# Shaping a minibinder for an AMP-dependent synthetase/ligase

The target is an AMP-dependent synthetase/ligase domain-containing protein from Bacillota.

Target sequence: MGIWERDEGIRTAVEAGLGELAAEVRAGRHPAELAGARLELLTVSPAARGWAGAGAVPCGTVLLPGTAGPLARALNARQAVSYGTSPRDTLTFSSLEGDRLCLAVQRELVTLGGAVVEQQELVLPFSTGASPLPFLAAAGTLLLLGVPPEELPARFRLPA

Starting binder: SERFDLIVLFRYAREARREGRRFDIDEAFRYYRREHPDVDEEAFKRFLRRYGPAFFGQIIDFQQ

Predicted structure:
């Protein structure tokens, strides 16, 4: 899988959450750094937008900010999963209590392995230094890679 | 610790942005109180000062 980010810590959080699970993770700051072989999953950070050459990154599933509609069309992925702060996003935040952040899966998504993640809420650890939107990107990546929702709290490491 | 409803606050942020306003903590409290009448004002404003820029700064210009 590939991660298009600008040092927001998404790759680090995904690799930590995978632990010993076999998944090759590549990261780049520009689409050209991820060009080449088709990606089963591309995760796009909140800071990666309006980049020329995005269509040169062939991918099956893309996880991207809800504000990145033009990018979703340019990538032509088979599945687009959005994260953000809107009722239209697949993934959003619903509440915060102390160090516990509630993530909302607002509609079903399909993992790379073909499992369905149903509409639900997940309570995840949230640290004072974490950036919220990269947090959604990392959590959504782990879900799409097939980490069961019930296992995510124990596996999740917040991006710095 | 008190649980804060982020959905209501995202709604406030989008409405304020639509009207060309900045995220104002006192205005947000009045808006939030309509849905959560029992919210503790001091705890709410502390939450927004600490987390507001991180959660809402990409939607709207945040004023502390």
């Amino acid at each position: 899988m590939g991660i298009w980010e600008r040092d927001e810590g998404i790759r680090t959080a995904v690799e930590a959450g995978l632990g010993e699970l076999a998944a090759e993770v590549r990261a780049g700051r520009h689409p050209a750094e991820l060009a080449g072989a088709r990606l089963e999953l591309l995760t796009v950070s909140p800071a990666a937008r309006g980049w020329a050459g995005a269509g040169a990154v062939p991918c099956g599933t893309v996880l991207l900010p809800g504000t990145a509609g033009p990018l979703a069309r340019a990538l032509n992925a088979r599945q687009a999963v959005s994260y953000g702060t809107s009722p239209r996003d697949t993934l959003t935040f619903s509440s915060l209590e102390g160090d516990r952040l509630c993530l909302a899966v607002q509609r079903e998504l399909v993992t790379l392995g073909g499992a369905v993640v149903e509409q639900q809420e997940l309570v995840l650890p949230f640290s004072t230094g974490a950036s919220p939107l990269p947090f959604l990107a990392a959590a959504g990546t782990l879900l799409l890679l097939g980490v069961p929702p019930e296992e995510l709290p124990a596996r999740f490491r917040l991006p710095a | 610790s008190e649980r804060f409803d982020l959905i209501v606050l995202f709604r406030y942020a989008r409405e304020a942005r639509r009207e060309g306003r900045r995220f104002d903590i006192d205005e947000a409290f009045r808006y939030y109180r309509r849905e959560h009448p029992d919210v503790d004002e001091e705890a709410f404003k502390r939450f927004l000062r600490r987390y507001g820029p991180a959660f809402f700064g990409q939607i709207i210009d945040f004023q502390q």

All structures and binding effects described here are predicted by computer, not measured in a laboratory.

## The N-terminal loop and the helices

The first design swaps S to Q at position 1 and D to N at position 5, both in the binder's opening loop. S1 only grazes target E97 and G98, and D5 grazes target S94. The binder bearing these swaps is predicted to engage the target more tightly than the starting one does. Q1 stays just as peripheral and N5 adds only a brush with target S95, so the contacts do not explain the gain. This design becomes the parent, on which further swaps are made and judged.

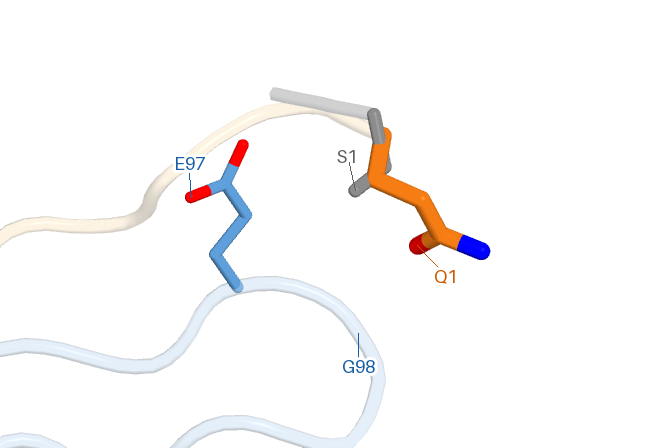
S to Q at position 1 beside target E97 and G98, with the old side chain gray, the new one orange and target residues blue. Here and below, any dashes link polar atoms that lie close in one sampled model; a bond that most other predictions lack is treated as absent in the text.

Next come F to L at position 29, F to Y at 55 and Q to R at 58. F29, in helix 2, has no lasting target contact. In helix 3, F55 nestles among target F93, L96, L101, F126 and P132, and Q58 rests on target L133. Introduced into the parent, these swaps produce a large loss in predicted binding. No reliable bound structure emerges. Adding a hydroxyl and a charge to this greasy patch may be costly, though no swap is isolated.

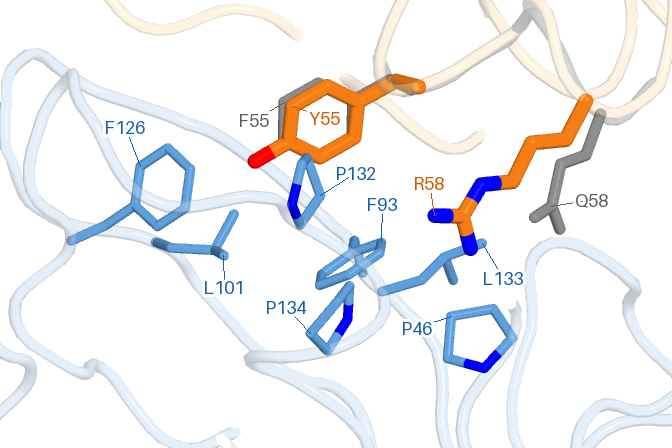
F to Y at 55 and Q to R at 58, overlaid on the parent's pose near target F93, L101, F126, P132 and L133.

Another design returns Q to S at position 1 and swaps I to R at 7, in helix 1. Q1 skims target E97 and G98, while I7 lies against target S94. In the model, this variant looks like a better binder than the parent. R7 keeps the packing and adds a hydrogen bond to target Q106, while S1 remains marginal. Arginine's long stem and polar tip are the likelier source of the gain. Both swaps carry forward, along with N5.

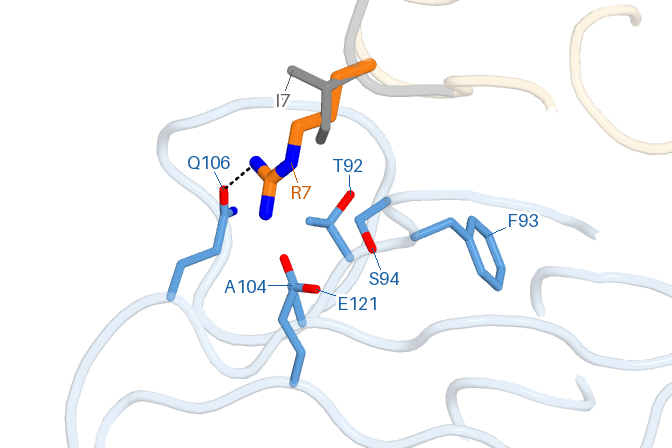
I to R at position 7, with target S94, Q106 and E121.

## Helix 1 and the target's strand

R to S at position 7 is paired with F to I at 10. R7 touches target S94 and Q106, and F10 leans on target T85 and F93. The pair seems to diminish predicted affinity. S7 makes a backbone hydrogen bond with target S94 but loses the link to Q106, while I10 keeps both of its predecessor's partners. Serine's short reach is a plausible cause, and extra packing by binder R14 and F55 does not make up the difference.

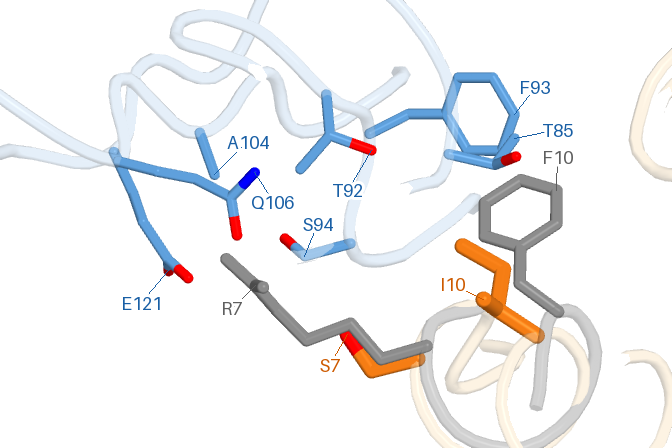
R to S at 7 and F to I at 10, with target T85, F93, S94 and Q106.

The swaps Y to F at position 12 and E to Y at 35 alter residues in helices 1 and 2 that make no persistent target contact. In the prediction, this mutant looks like a wash. Neither new residue engages the target, which probably explains the tie, although binder F55 gains target L96 and binder L6 loses target F93. The parent stays.

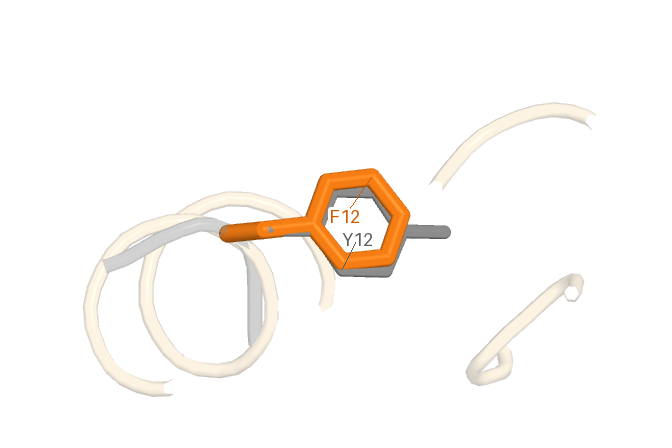
Y to F at position 12, with no target residue near enough to draw.

Now R to K at position 7 accompanies F to D at 47. R7 bonds to target Q106, and F47, in helix 3, covers target L96. The binder bearing both is expected to engage the target less tightly than the parent does. K7 holds on to target S94 but misses Q106, suggesting that positive charge alone does not reproduce arginine's contacts. D47 loses touch with the target, as one might expect of a carboxylate beside a leucine. Either swap could be responsible.

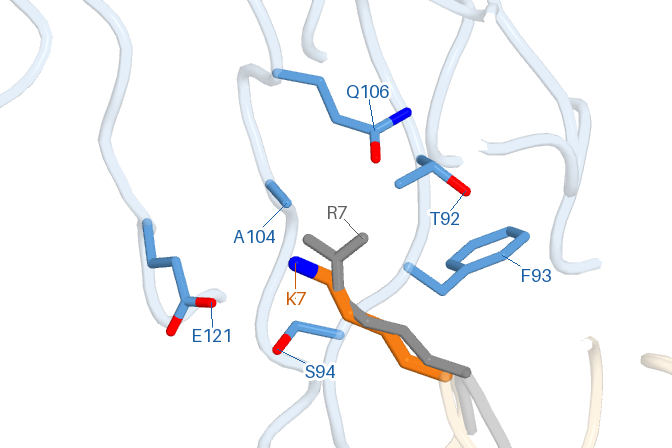
R to K at position 7, near target S94, Q106 and E121.

The next design makes L to Y at position 6 and Y to L at 51. L6 lies along the target strand at F93, S94 and S95, sharing a backbone hydrogen bond with S94. Y51 touches target L96, F126 and T128 and hydrogen-bonds to T128. Introduced into the parent, the swaps produce a steep loss in computed binding. The binder can no longer be placed with confidence. Tyrosine may fit poorly against the strand, while leucine at 51 has no hydroxyl to offer.

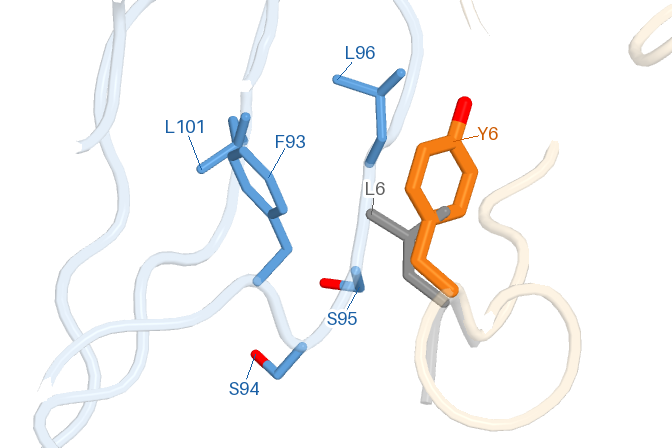
L to Y at position 6, with target F93, S94, S95 and L96.

F to T at position 4 comes with L to S at 6. Both old residues pair their backbones with the target's, F4 at L96 and L6 at S94. This variant looks like a far worse binder than the parent in the model, and it has no trustworthy pose. Backbone bonds need no particular side chain in principle, but they may depend on nonpolar neighbors to position them and shield them from water.

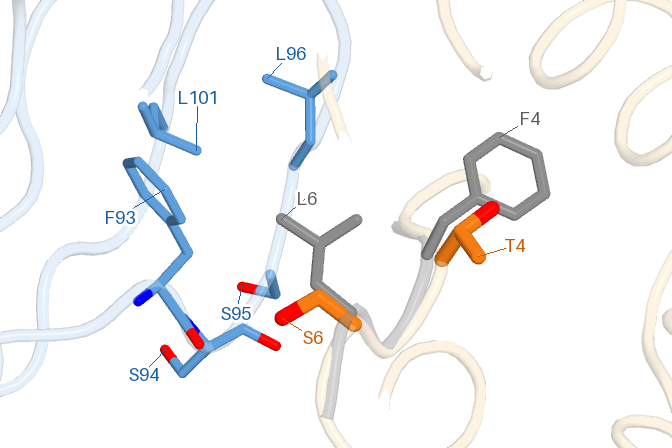
L to S at 6 and F to T at 4, overlaid on the parent's pose along target F93 to L96.

Another pairing is L to T at position 6 with R to Q at 14. L6 sits on the target strand, and R14 hydrogen-bonds to the backbone of target T85. Together they seem to diminish predicted affinity sharply. With no dependable structure, the cause is a guess: threonine offers less nonpolar surface than leucine, and glutamine has less reach than arginine.

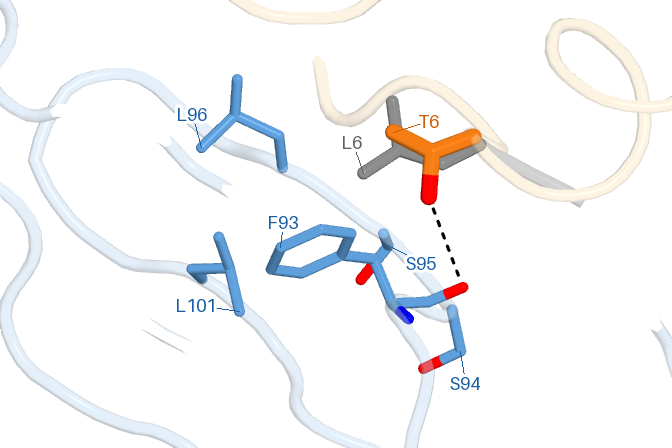
L to T at position 6, beside target F93, S94 and S95.

## The hydrophobic patch and its borders

Within helix 3, one design swaps Y to I at position 51 and F to Y at 55. In the parent, Y51 meets target L96, F126 and T128, and F55 meets target F93, L101, F126 and P132. The mutant looks like a step backward in predicted binding. I51 merely brushes target L96, and Y55 loses target L101, so thinner packing is the likely cost. A pose survives, which suggests that Y55 alone does not explain the earlier collapse alongside L29 and R58.

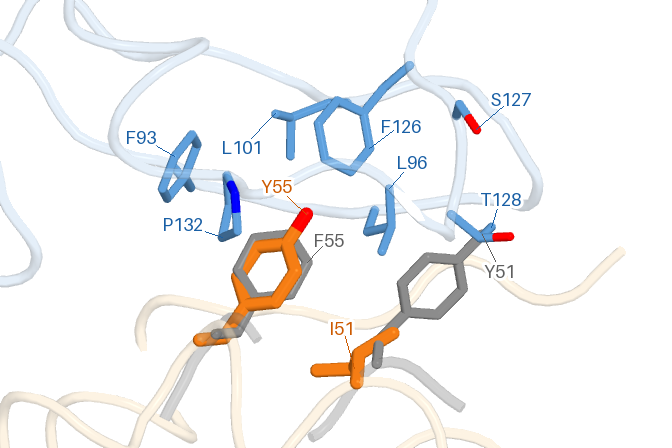
F to Y at 55 and Y to I at 51, among target F93, L96, L101, F126, T128 and P132.

L to K at position 6 and F to M at 55 replace two residues that both touch target F93. The binder bearing them is modelled to engage the target far less tightly than the parent does. No convincing complex forms. Lysine would bring a charge close to nonpolar surface, and flexible methionine lacks phenylalanine's flat face, so both may contribute.

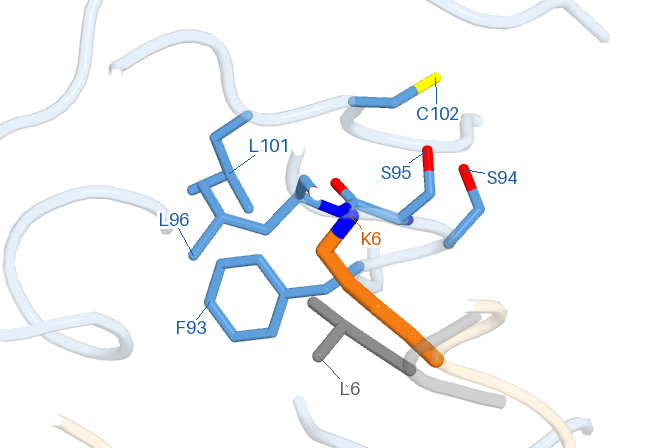
L to K at position 6, overlaid on the parent's pose near target F93, S94, S95 and L101.

Three swaps arrive together: R to I at position 7, Q to E at 58 and I to F at 59. On the target, R7 contacts S94 and Q106, Q58 contacts L133, and I59 contacts T85. Introduced into the parent, they produce a loss in predicted binding. I7 retains only target S94, and neither E58 nor F59 holds a stable contact. The cost is probably shared, with charge at 58 and bulk at 59 both apparently unsuited to the patch's edge.

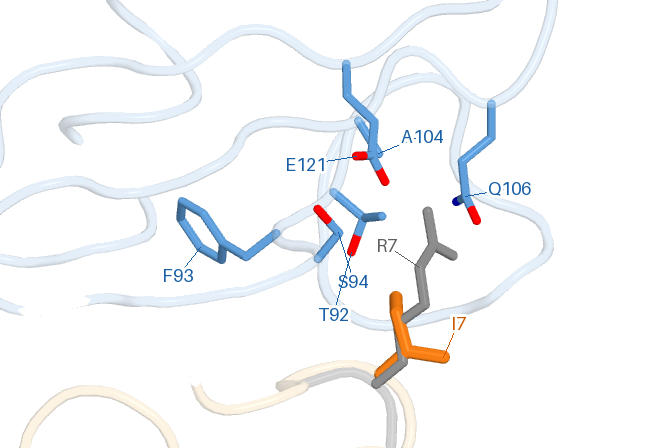
R to I at position 7, with target S94, Q106 and E121.

R to T at position 7 is combined with F to W at 55. R7 reaches target S94 and Q106, while F55 occupies the hydrophobic patch. As computed, the variant looks like a worse binder than the parent. T7 only skims target F93 and S94. W55 keeps the old ring's partners and adds target L96, but binder Y51 comes off target L96 and F126, and binder R50 stops packing against target T128. The larger ring may crowd its neighbors, though losing R7 could itself account for the result.

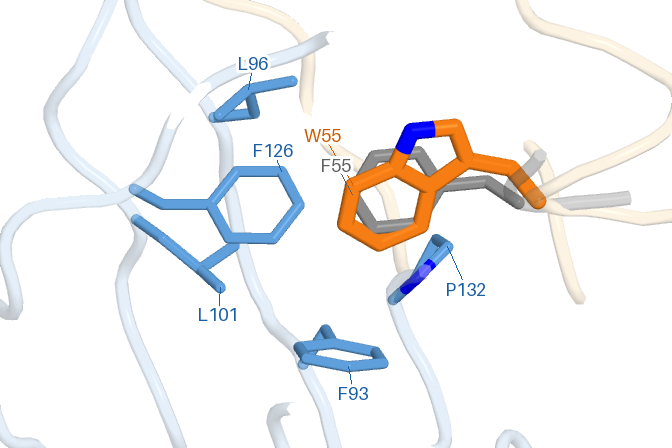
F to W at position 55, among target F93, L96, L101, F126 and P132.

Next are F to Y at position 47 and Y to A at 51. Both old rings rest on target L96, and Y51 also reaches target F126 and T128. The swaps seem to lower the expected affinity. Y47 still covers target L96, which binder L6 now touches too, but A51 makes no lasting contact. Removing the tyrosine at 51 is therefore the likelier cause.

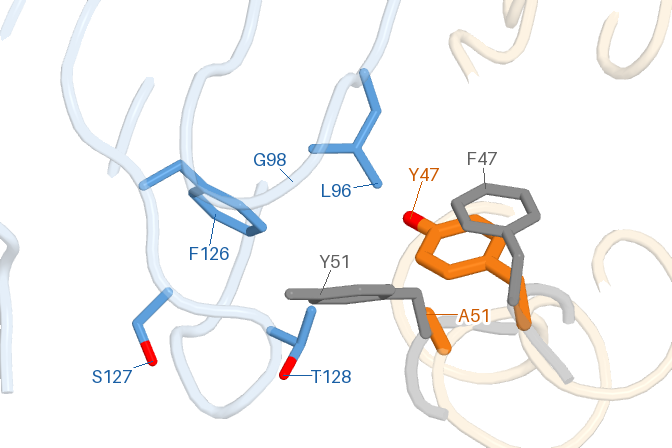
Y to A at 51 and F to Y at 47, with target L96, F126 and T128.

## Along the strand from T92 to E97

This design swaps E to D at position 2, F to I at 4 and L to R at 6. E2 grazes target L96, E97 and G98, while F4 and L6 bond to the strand's backbone. Honestly, the mutant looks like a big step backward in the prediction. Its placement is too uncertain to read contacts from. Losing L6 is the leading suspect, since every design lacking it fares this way, although each carries other swaps too.

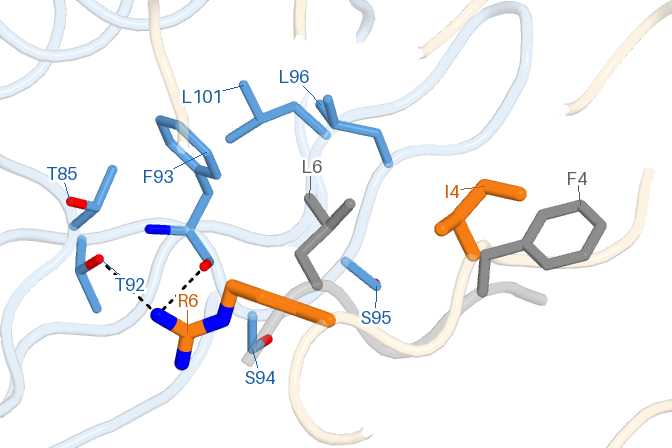
L to R at 6 and F to I at 4, with target F93, S94, S95 and L96.

Another design swaps E to M at position 2, F to K at 10 and Q to H at 58. E2 lightly touches target L96 to G98, F10 lies on target T85 and F93, and Q58 rests on target L133. The binder bearing these swaps is predicted to engage the target more tightly than the parent does. K10 keeps the ring's packing partners and adds hydrogen bonds to target T92 and the backbone of target F93. M2 and H58 contact what their predecessors did, while binder R50 and Y51 lose packing. Lysine's new bonds offer the clearest explanation, though its effect is not isolated. All three swaps are kept.

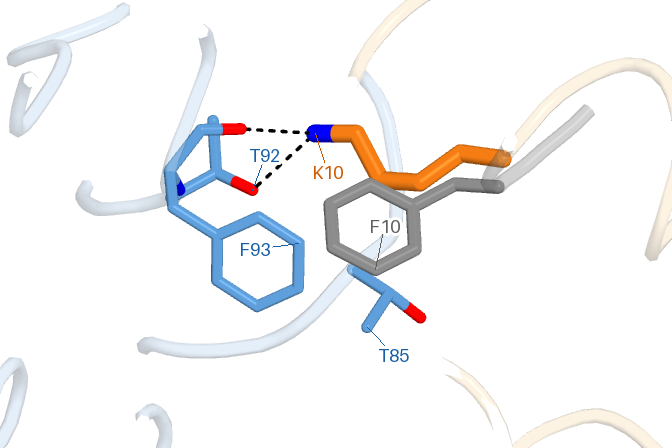
F to K at position 10, with target T85, T92 and F93.

## What this target wants

That design is the best overall and is predicted to bind far better than the start, from which it differs by M2, N5, R7, K10 and H58. In its modelled complex, R7 forms a salt bridge with target E121 in place of the bond to Q106.

Final binder: SMRFNLRVLKRYAREARREGRRFDIDEAFRYYRREHPDVDEEAFKRFLRRYGPAFFGHIIDFQQ

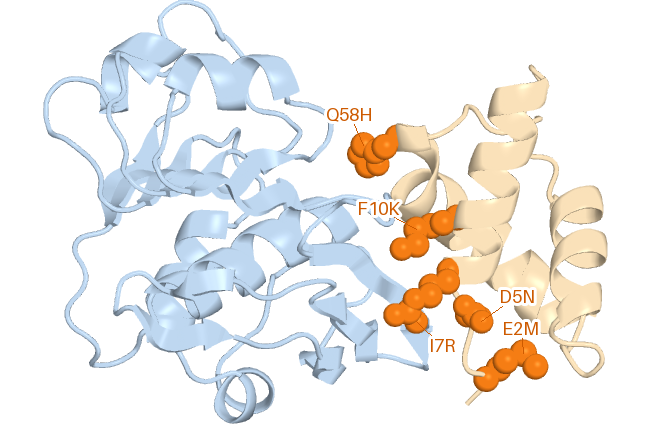
The whole final complex, with the target pale blue, the binder pale orange and side chains that differ from the start as orange spheres.

The predictions favor a binder that pairs its backbone at positions 4 and 6 with target L96 and S94, keeping leucine at 6. Along helix 1, they favor long side chains with hydrogen-bonding tips: R7 toward target Q106 or E121, K10 toward target T92 and F93, and R14 toward target T85.

On helix 3, they favor F55 in the hydrophobic patch, an aromatic ring at 47 over target L96, glutamine or histidine at 58 against target L133, and I59 against target T85. Tyrosine remains the safer choice at 51, although its contacts fade in the final complex.

They disfavor designs with polar, charged or bulkier replacements for L6, shorter side chains at 7 or 51, acids at 47 or 58, or substitutes for F55. Because swaps always come in groups here, each of these preferences is an inference.